# Mutating a minibinder against anthrax adenylate cyclase

The target is the ATLF-like domain of the calmodulin-sensitive adenylate cyclase from Bacillus anthracis.

Target sequence: KDSINNLVKTEFTNETLDKIQQTQDLLKKIPKDVLEIYSELGGEIYFTDIDLVEHKELQDLSEEEKNSMNSRGEKVPFASRFVFEKKRETPKLIINIKDYAINSEQSKEVYYEIGKGISLDIISKDKSLDPEFLNLIKSLSDDSDSSDLLFSQKFKEKLELNNKSIDINFIKENLTEFQHAFSLAFSYYFAPDHRTVLELYAPDMFEYMNKLEK

Starting binder: SSEKREEVKKLTRDLLDAIRDRFPGVPPEVRAFMDAVRARVDVLEIKDSIDLLEELYDLAEEKGASSAFILLILQAIKRVSREYGKVLAAE

Here is the predicted structure of the unmutated complex.
């Protein structure tokens, strides 16, 4: 009756004590509150020793999904994916234990991917968006420090072309950019060495993350 | 104007102080360089201060400072450059 056991799964070609230990070490670096939020959304984390380029579940990605990026702007194979197109929006994070080094830099990448899954609840798959998040994005767009930190250059240009008008249609057309901003801030917040970045350069987002943590 | 230029210098000092106070664990060479830049902000041309901040960024990468510290310096460069650009445009 451990929700963590239902959250975490393994897909090893051969199971060894080293791989199990490595998986446990990675899990210990993720705050329990973060894992609980992700689990409540039905999210799953799969640890594998299979090269992500060769992973079956990643072979059927659409072109849009294949062009998705991690927090460093790099394409898969490191980053996980949300559920496959034929499934509902249950988040699924796939981590190749051979590609992941356990340090503060690499744990930030895991938080980013978890944030992408959590953002599904906030940004919404339907027409009803969280008003608090919408107001936050509007505030960030008006603050050069915040937008420089959290928005891609492409997205900043789109905002200017739209006269910084942010409505539901604009959000739906740019969901990936809103997910990116949320995921990036989420990763900075839960990697404590990085909270100062939000506090100094995106204080409204820092406050929003504080409310999410409780 | 002279008043606006002093505002940019004050911004630069305040950002460096905030970064130093909130992130004290940096490699000694990076800390020494940051302190040297901080000490000269008031007497340097703003462009020269920006150049030194860019050198600080490069040194931090070379000496393996944390990614959080490097990001703080990068954002400081962006903000100071943006405010300096506003001063130049008004002149």
């Amino acid at each position: 009756k451990d929700s963590i056991n239902n959250l975490v799964k393994t897909e090893f070609t051969n199971e060894t004590l080293d791989k199990i230990q490595q998986t446990q070490d990675l899990l210990k670096k993720i705050p329990k509150d973060v894992l609980e939020i992700y689990s409540e959304l039905g999210g799953e984390i799969y640890f594998t020793d299979i090269d992500l380029v060769e992973h079956k579940e990643l072979q059927d990605l659409s072109e849009e999904e294949k062009n998705s990026m991690n927090s460093r702007g790099e394409k898969v194979p490191f980053a996980s994916r949300f559920v496959f197109e034929k499934k509902r929006e249950t988040p699924k994070l796939i981590i190749n234990i051979k590609d992941y080094a356990i340090n503060s830099e690499q744990s930030k990448e895991v938080y980013y991917e978890i944030g992408k899954g959590i953002s599904l609840d906030i940004i919404s798959k339907d027409k009803s968006l969280d008003p608090e998040f919408l107001n936050l994005i509007k505030s960030l767009s008006d603050d050069s420090d915040s937008s420089d930190l959290l928005f891609s250059q492409k997205f900043k240009e789109k905002l200017e072309l739209n006269n910084k008008s942010i409505d539901i249609n604009f959000i739906k057309e740019n969901l990936t950019e809103f997910q990116h901003a949320f995921s990036l801030a989420f990763s900075y917040y839960f990697a404590p060495d990085h909270r100062t970045v939000l506090e100094l350069y995106a204080p409204d987002m820092f406050e929003y993350m504080n409310k999410l943590e409780k | 104007s002279s008043e606006k230029r002093e505002e940019v210098k004050k911004l630069t000092r305040d950002l460096l102080d905030a970064i130093r106070d909130r992130f004290p664990g940096v490699p000694p060479e990076v800390r020494a360089f940051m302190d040297a830049v901080r000490a000269r902000v008031d007497v340097l041309e703003i462009k020269d201060s920006i150049d030194l901040l860019e050198e600080l960024y490069d040194l931090a990468e070379e000496k393996g400072a944390s990614s959080a510290f490097i990001l703080l310096i990068l954002q400081a460069i962006k903000r100071v450059s943006r405010e300096y650009g506003k001063v130049l445009a008004a002149e």

Every structure and every effect on binding described here comes from computational prediction rather than measurement.

## 1. Tyrosine at position 67

Does tyrosine in place of the binder's Ser67 strengthen its hold on the target? No, predicted binding gets weaker. In helix 4 of the starting design, the serine hydrogen-bonds to the target's Glu105 and His194. A bulky ring may disturb those bonds, but this variant cannot be placed reliably on the target. The starting design remains the parent, the best design so far, until a variant improves on it.

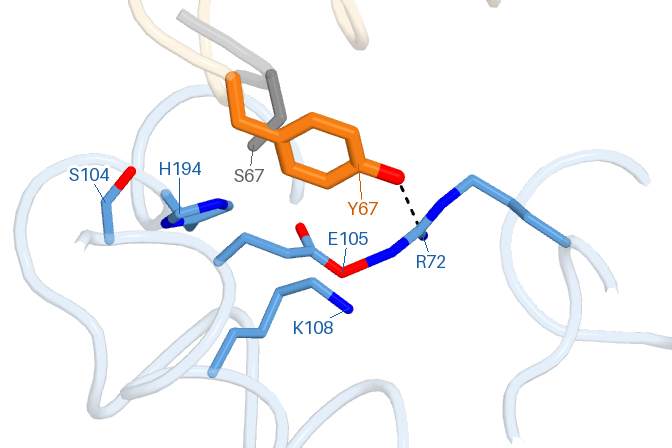
Tyrosine (orange) in place of Ser67 (gray), with target residues including Glu105 and His194 in blue. Only one of the repeated predictions is pictured each time, with dashes for its possible hydrogen bonds; some don't hold up in repeat predictions, and the text doesn't count them.

## 2. Histidine at position 67

How would histidine in place of Ser67 change the interaction? It is predicted to weaken it. Histidine can form hydrogen bonds too, but its ring may fit poorly where serine reaches the target's Glu105 and His194. The modelled complex is too uncertain to confirm this.

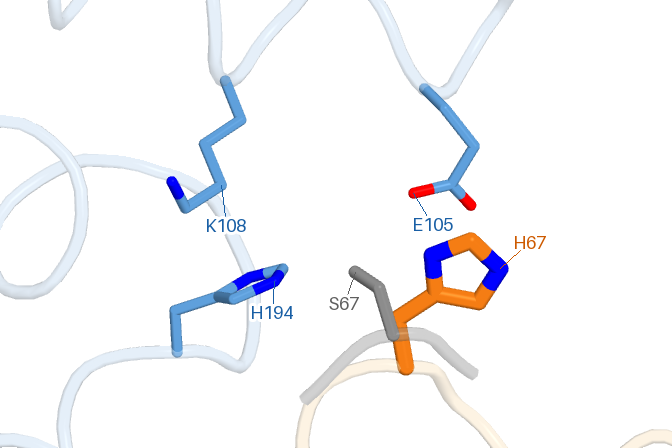
Histidine in place of Ser67, near the target's Glu105, Lys108 and His194.

## 3. Arginine at position 67

Is arginine in place of Ser67 harmful or helpful to the complex? Neither; the prediction is roughly neutral, and serine stays. Size alone therefore cannot explain the earlier losses. A flexible chain may be easier to accommodate than a ring, though no dependable arrangement shows what replaces the serine's bonds.

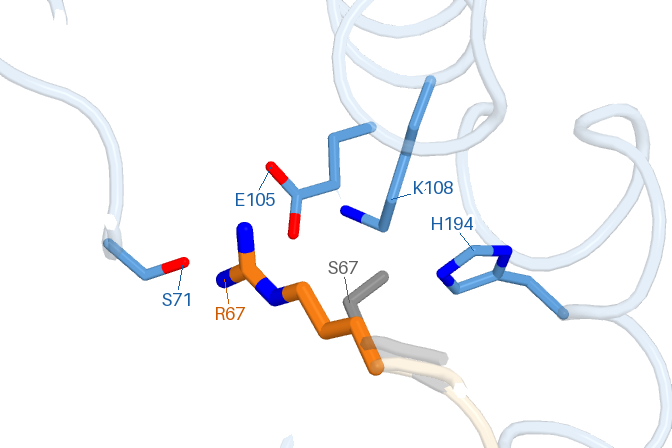
Arginine in place of Ser67, near the target's Glu105, Lys108 and His194.

## 4. Methionine at position 22

Does methionine in place of Arg22 tighten the binder's grip? No, computed binding weakens. The parent's arginine, in helix 1, rests against the target's Thr196. Methionine keeps a long chain but gives up the charged tip, which may matter, although this variant's position on the target is unresolved.

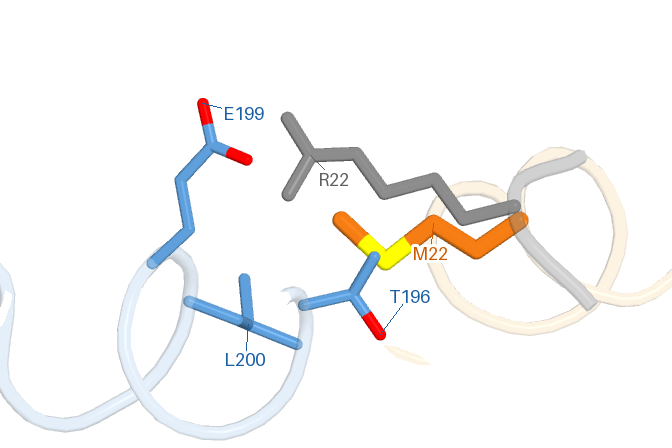
Methionine in place of Arg22, beside the target's Thr196, Glu199 and Leu200.

## 5. Alanine at position 72

How would alanine in place of Leu72 affect binding? It is expected to strengthen it. The leucine, in helix 4, lies against the target's Val197 and Tyr201. Alanine loses that packing but keeps the backbone hydrogen bond to Tyr201, while the binder's Phe23 now meets the target's Thr196. A smaller side chain plausibly lets the surfaces settle together better. This variant becomes the parent.

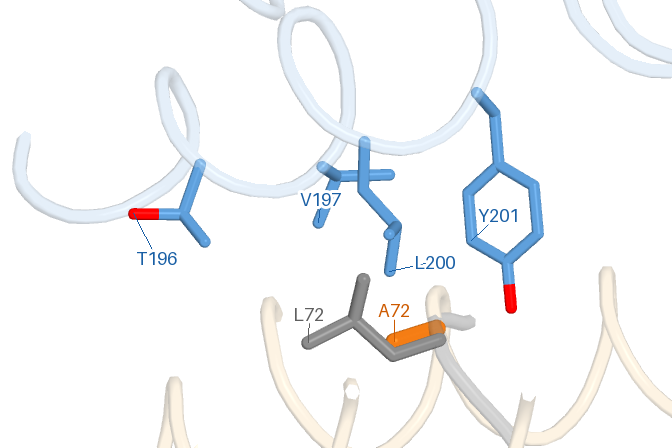
Alanine in place of Leu72, facing the target's Val197, Leu200 and Tyr201.

## 6. Glutamate at position 63

Does glutamate in place of Lys63 harm or help the complex? Neither, by prediction, so the parent is unchanged. This helix 3 position makes no lasting target contact with either charge. Elsewhere, the binder's Ser67 gains contact with the target's Ser104, while its Arg22 and Phe23 stop packing against the target's Thr196.

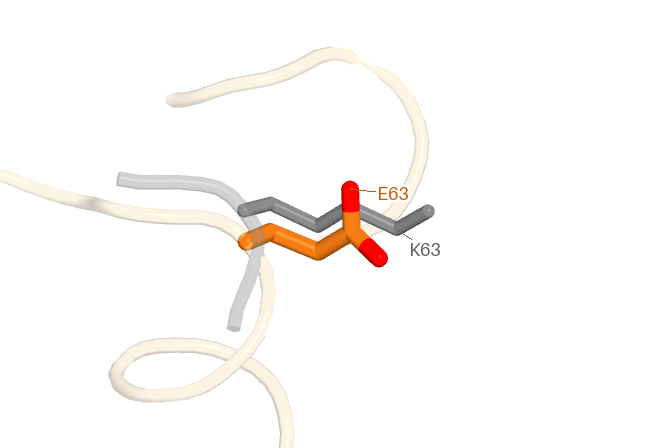
Glutamate in place of Lys63, with no target residue near enough to draw.

## 7. Methionine at position 75

Does methionine in place of Gln75 strengthen the binder's hold? Yes, predicted binding improves greatly. The glutamine, in helix 4, touches the target's Leu149 and Tyr201. Methionine keeps these neighbours and adds Asp145 and Asp148, while the binder's Arg22 reaches the target's Leu200. A nonpolar chain probably suits the leucine and aromatic ring better than a polar amide, which is costly to strip of water. The mutation joins Ala72 in the new parent.

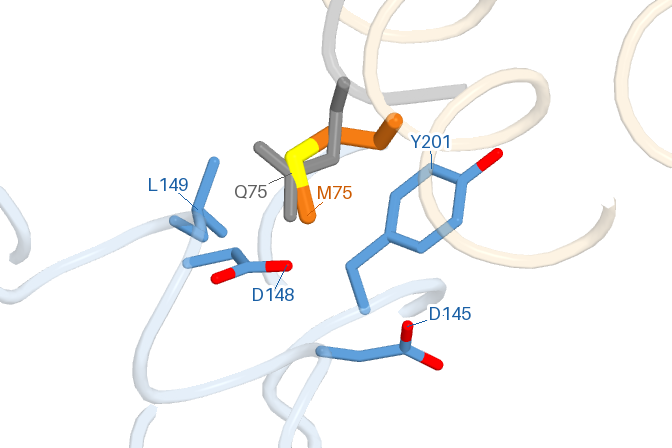
Methionine in place of Gln75, among the target's Asp145, Asp148, Leu149 and Tyr201.

## 8. Valine at position 70

How would valine in place of Ile70 change the interaction? According to the prediction, it likely wouldn't, and isoleucine stays. Neither side chain steadily engages the target from this spot in helix 4. The binder's Ser67 and Arg82 gain hydrogen bonds to the target's Ser104 and Ser144, respectively, and its Arg22 loses packing against the target's Thr196, with little net effect.

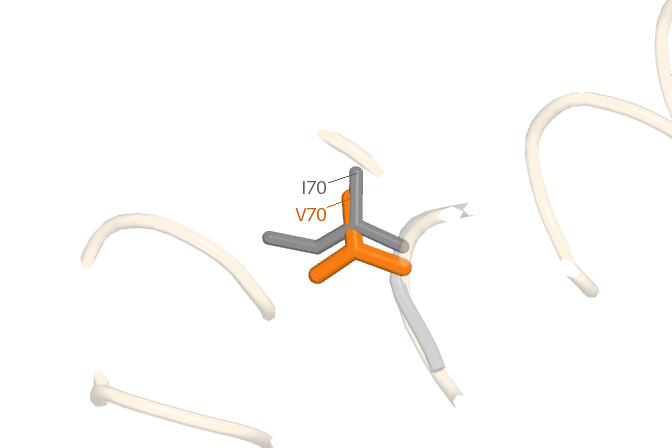
Valine in place of Ile70, with no target residue close enough to show.

## 9. Tryptophan at position 68

Is tryptophan in place of Ala68 harmful or helpful? It is predicted to be very harmful. The alanine, in helix 4, sits against the target's Asp193 and His194. Tryptophan spreads across Lys108, Tyr188, His194 and Val197 and hydrogen-bonds to His194. The binder's Ser67 trades His194 for the target's Glu105 and Lys108, and its Arg22 loses a salt bridge to the target's Glu199. The large ring seems to gain its contacts by disrupting a close fit.

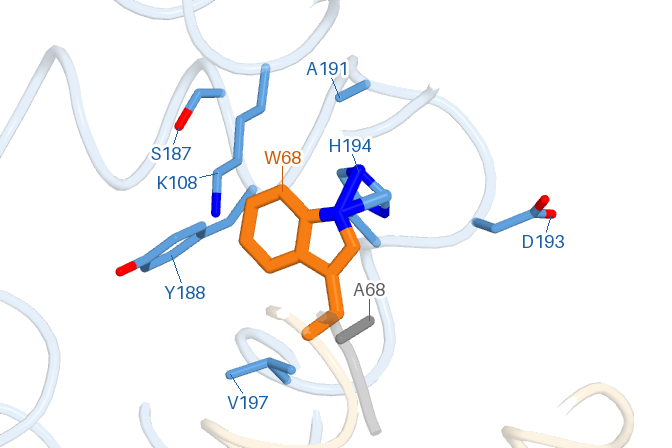
Tryptophan in place of Ala68, among target residues including Lys108, Tyr188, His194 and Val197.

## 10. Tyrosine at position 15

Does tyrosine in place of Leu15 improve the binder's grip? No, modelled binding stays roughly where it is, and leucine is retained. From helix 1, leucine touches the target's Tyr201; tyrosine also reaches Leu200 and hydrogen-bonds to Asp145. Changes elsewhere may cancel those gains: the binder's Arg22 and Arg82 lose their respective salt bridges to the target's Glu199 and Asp145, and Arg82 nears the like charge of the target's Lys156.

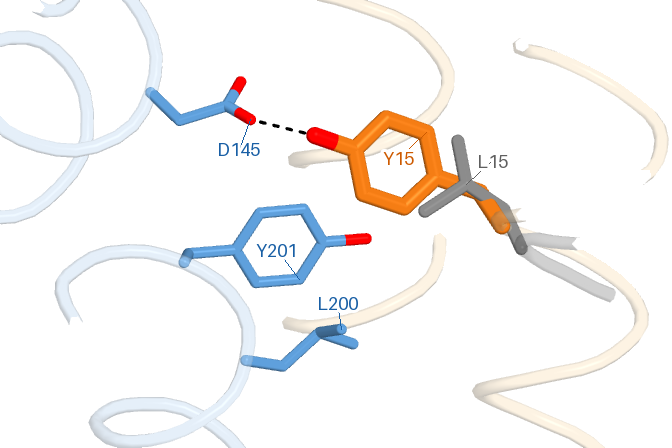
Tyrosine in place of Leu15, near the target's Asp145, Leu200 and Tyr201.

## 11. Phenylalanine at position 72

What would phenylalanine in place of Ala72 do to the interaction? It is expected to weaken it. The backbone bond to the target's Tyr201 survives, and the ring adds packing against Val197, Leu200 and Tyr201, but the binder's Arg22 loses touch with Leu200. As with leucine here, extra bulk may interfere with the surrounding fit.

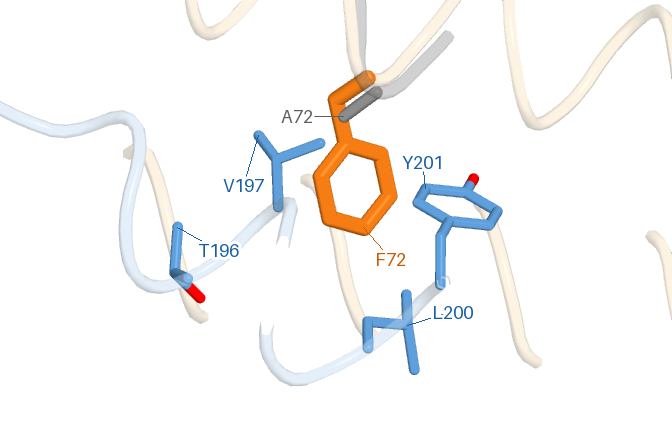
Phenylalanine in place of Ala72, facing the target's Val197, Leu200 and Tyr201.

## 12. Leucine at position 22

Is leucine in place of Arg22 harmful or helpful to the complex? Harmful, in the prediction. In this parent, arginine hydrogen-bonds to the target's Thr196, lies against Thr196 and Leu200, and forms a salt bridge with Glu199. Leucine keeps only the Thr196 packing, suggesting that a short, nonpolar chain serves this partly charged patch poorly.

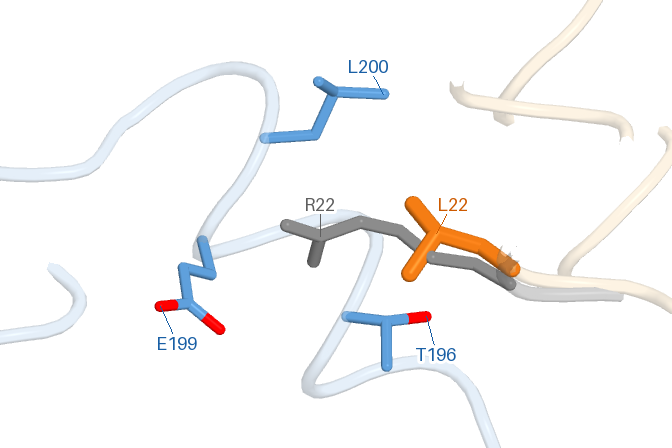
Leucine in place of Arg22, beside the target's Thr196, Glu199 and Leu200.

## 13. Lysine at position 22

Does lysine in place of Arg22 strengthen binding? No, computed binding is about the same, and arginine stays. Like leucine, lysine retains only packing against the target's Thr196, so the contacts do not explain why it fares better. Its positive charge may still attract the target's Glu199 without a steady salt bridge.

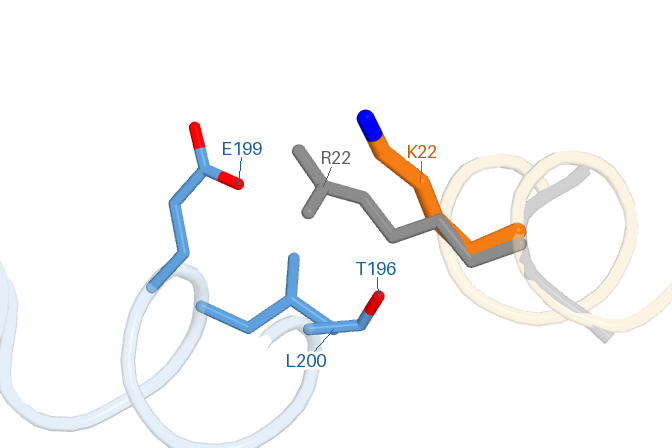
Lysine in place of Arg22, beside the target's Thr196, Glu199 and Leu200.

## 14. Phenylalanine at position 75

How would phenylalanine in place of Met75 alter the interaction? Little change is predicted, so methionine remains. Both side chains cover the target's Asp145, Asp148, Leu149 and Tyr201, although neighbouring contacts shift. This site appears to accept a sizeable hydrophobic group, whether flexible or aromatic.

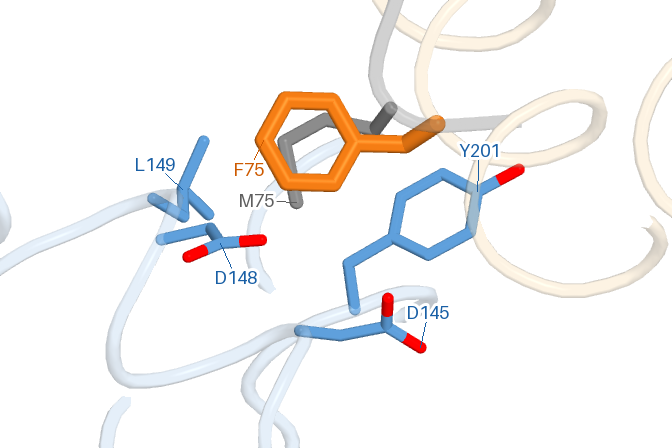
Phenylalanine in place of Met75, among the target's Asp145, Asp148, Leu149 and Tyr201.

## 15. Alanine at position 21

Is alanine in place of Asp21 harmful or helpful? It is modelled as slightly helpful. Neither residue holds a steady contact with the target, so direct interactions do not explain the gain. Alanine may stabilize helix 1, or removing a negative charge may ease the approach to an acidic surface. This variant becomes the parent.

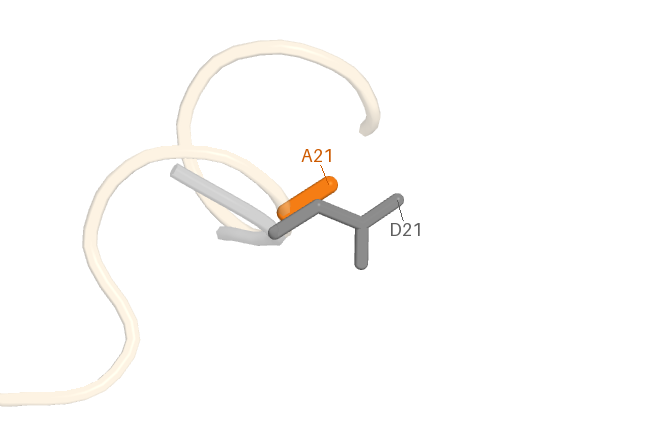
Alanine in place of Asp21, with no target residue near enough to draw.

## 16. Arginine at position 72

Does arginine in place of Ala72 strengthen the binder's hold? No, predicted binding gets much weaker. Alanine allows a backbone bond to the target's Tyr201 within a largely nonpolar patch. Arginine probably brings both unwelcome bulk and a charge that is hard to bury, though its contacts cannot be modelled with confidence.

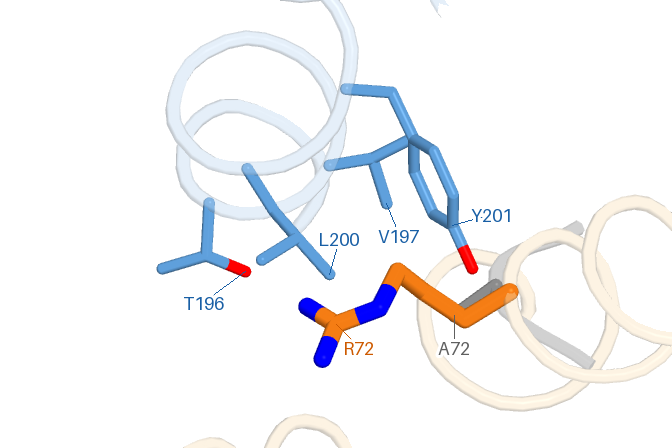
Arginine in place of Ala72, facing the target's Val197, Leu200 and Tyr201.

## 17. Glutamine at position 75

How would glutamine in place of Met75 change the interaction? It is predicted to weaken it sharply. Restoring the original residue keeps contact with the target's Leu149 and Tyr201 but gives up Asp145 and Asp148. The binder's Arg22 also loses a hydrogen bond to the target's Thr196 and its salt bridge to Glu199. The reversal supports the inference that this position needs hydrophobic packing.

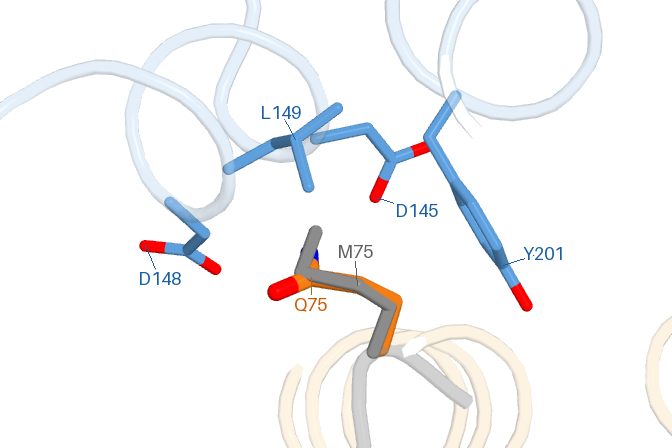
Glutamine in place of Met75, among the target's Asp145, Asp148, Leu149 and Tyr201.

## 18. Histidine at position 22

Does histidine in place of Arg22 harm or help the complex? The computed effect is harmful. Arginine hydrogen-bonds to the backbone and side chain of the target's Thr196, pairs with Glu199 and touches Leu200. Histidine merely rests against Thr196, probably because it is shorter and mostly uncharged.

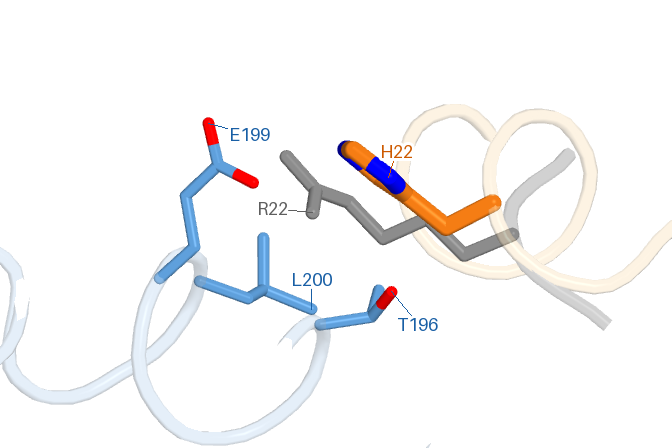
Histidine in place of Arg22, beside the target's Thr196, Glu199 and Leu200.

## What the predictions favor

The best design overall is variant 15, with alanine in place of Asp21, alanine in place of Leu72 and methionine in place of Gln75. It is predicted to bind far better than the starting design, through a confidently modelled interface.

Final binder: SSEKREEVKKLTRDLLDAIRARFPGVPPEVRAFMDAVRARVDVLEIKDSIDLLEELYDLAEEKGASSAFILAILMAIKRVSREYGKVLAAE

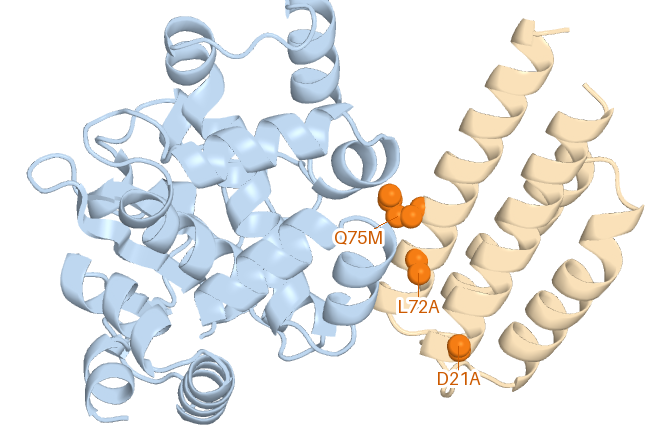
The final complex, with the target pale blue, the binder pale orange and the mutated side chains as orange spheres.

The predictions favor an interface carried by the binder's helix 4, with support from helix 1. Position 75 does best with a sizeable hydrophobic residue, methionine or phenylalanine, against the target's Leu149 and Tyr201. Binder positions 68 and 72 favor alanine over every larger residue tried. Position 22 favors a long, positive side chain, arginine or lysine, near the target's Thr196 and Glu199, and alanine at binder position 21 adds a slight benefit.

Around these, the binder's Ser67 hydrogen-bonds to the target's His194, its Leu15 and Leu71 supply nonpolar packing, and its Arg79 and Arg82 pair with the target's acidic patch at Asp145 and Asp148. Binder positions 71, 79 and 82 are never varied, so their importance is inferred from contacts alone.

The predictions argue against rings at binder position 67, bulk at 68 or 72, glutamine at 75 and loss of the positive charge at 22. A larger side chain that touches more of this target can still weaken predicted binding.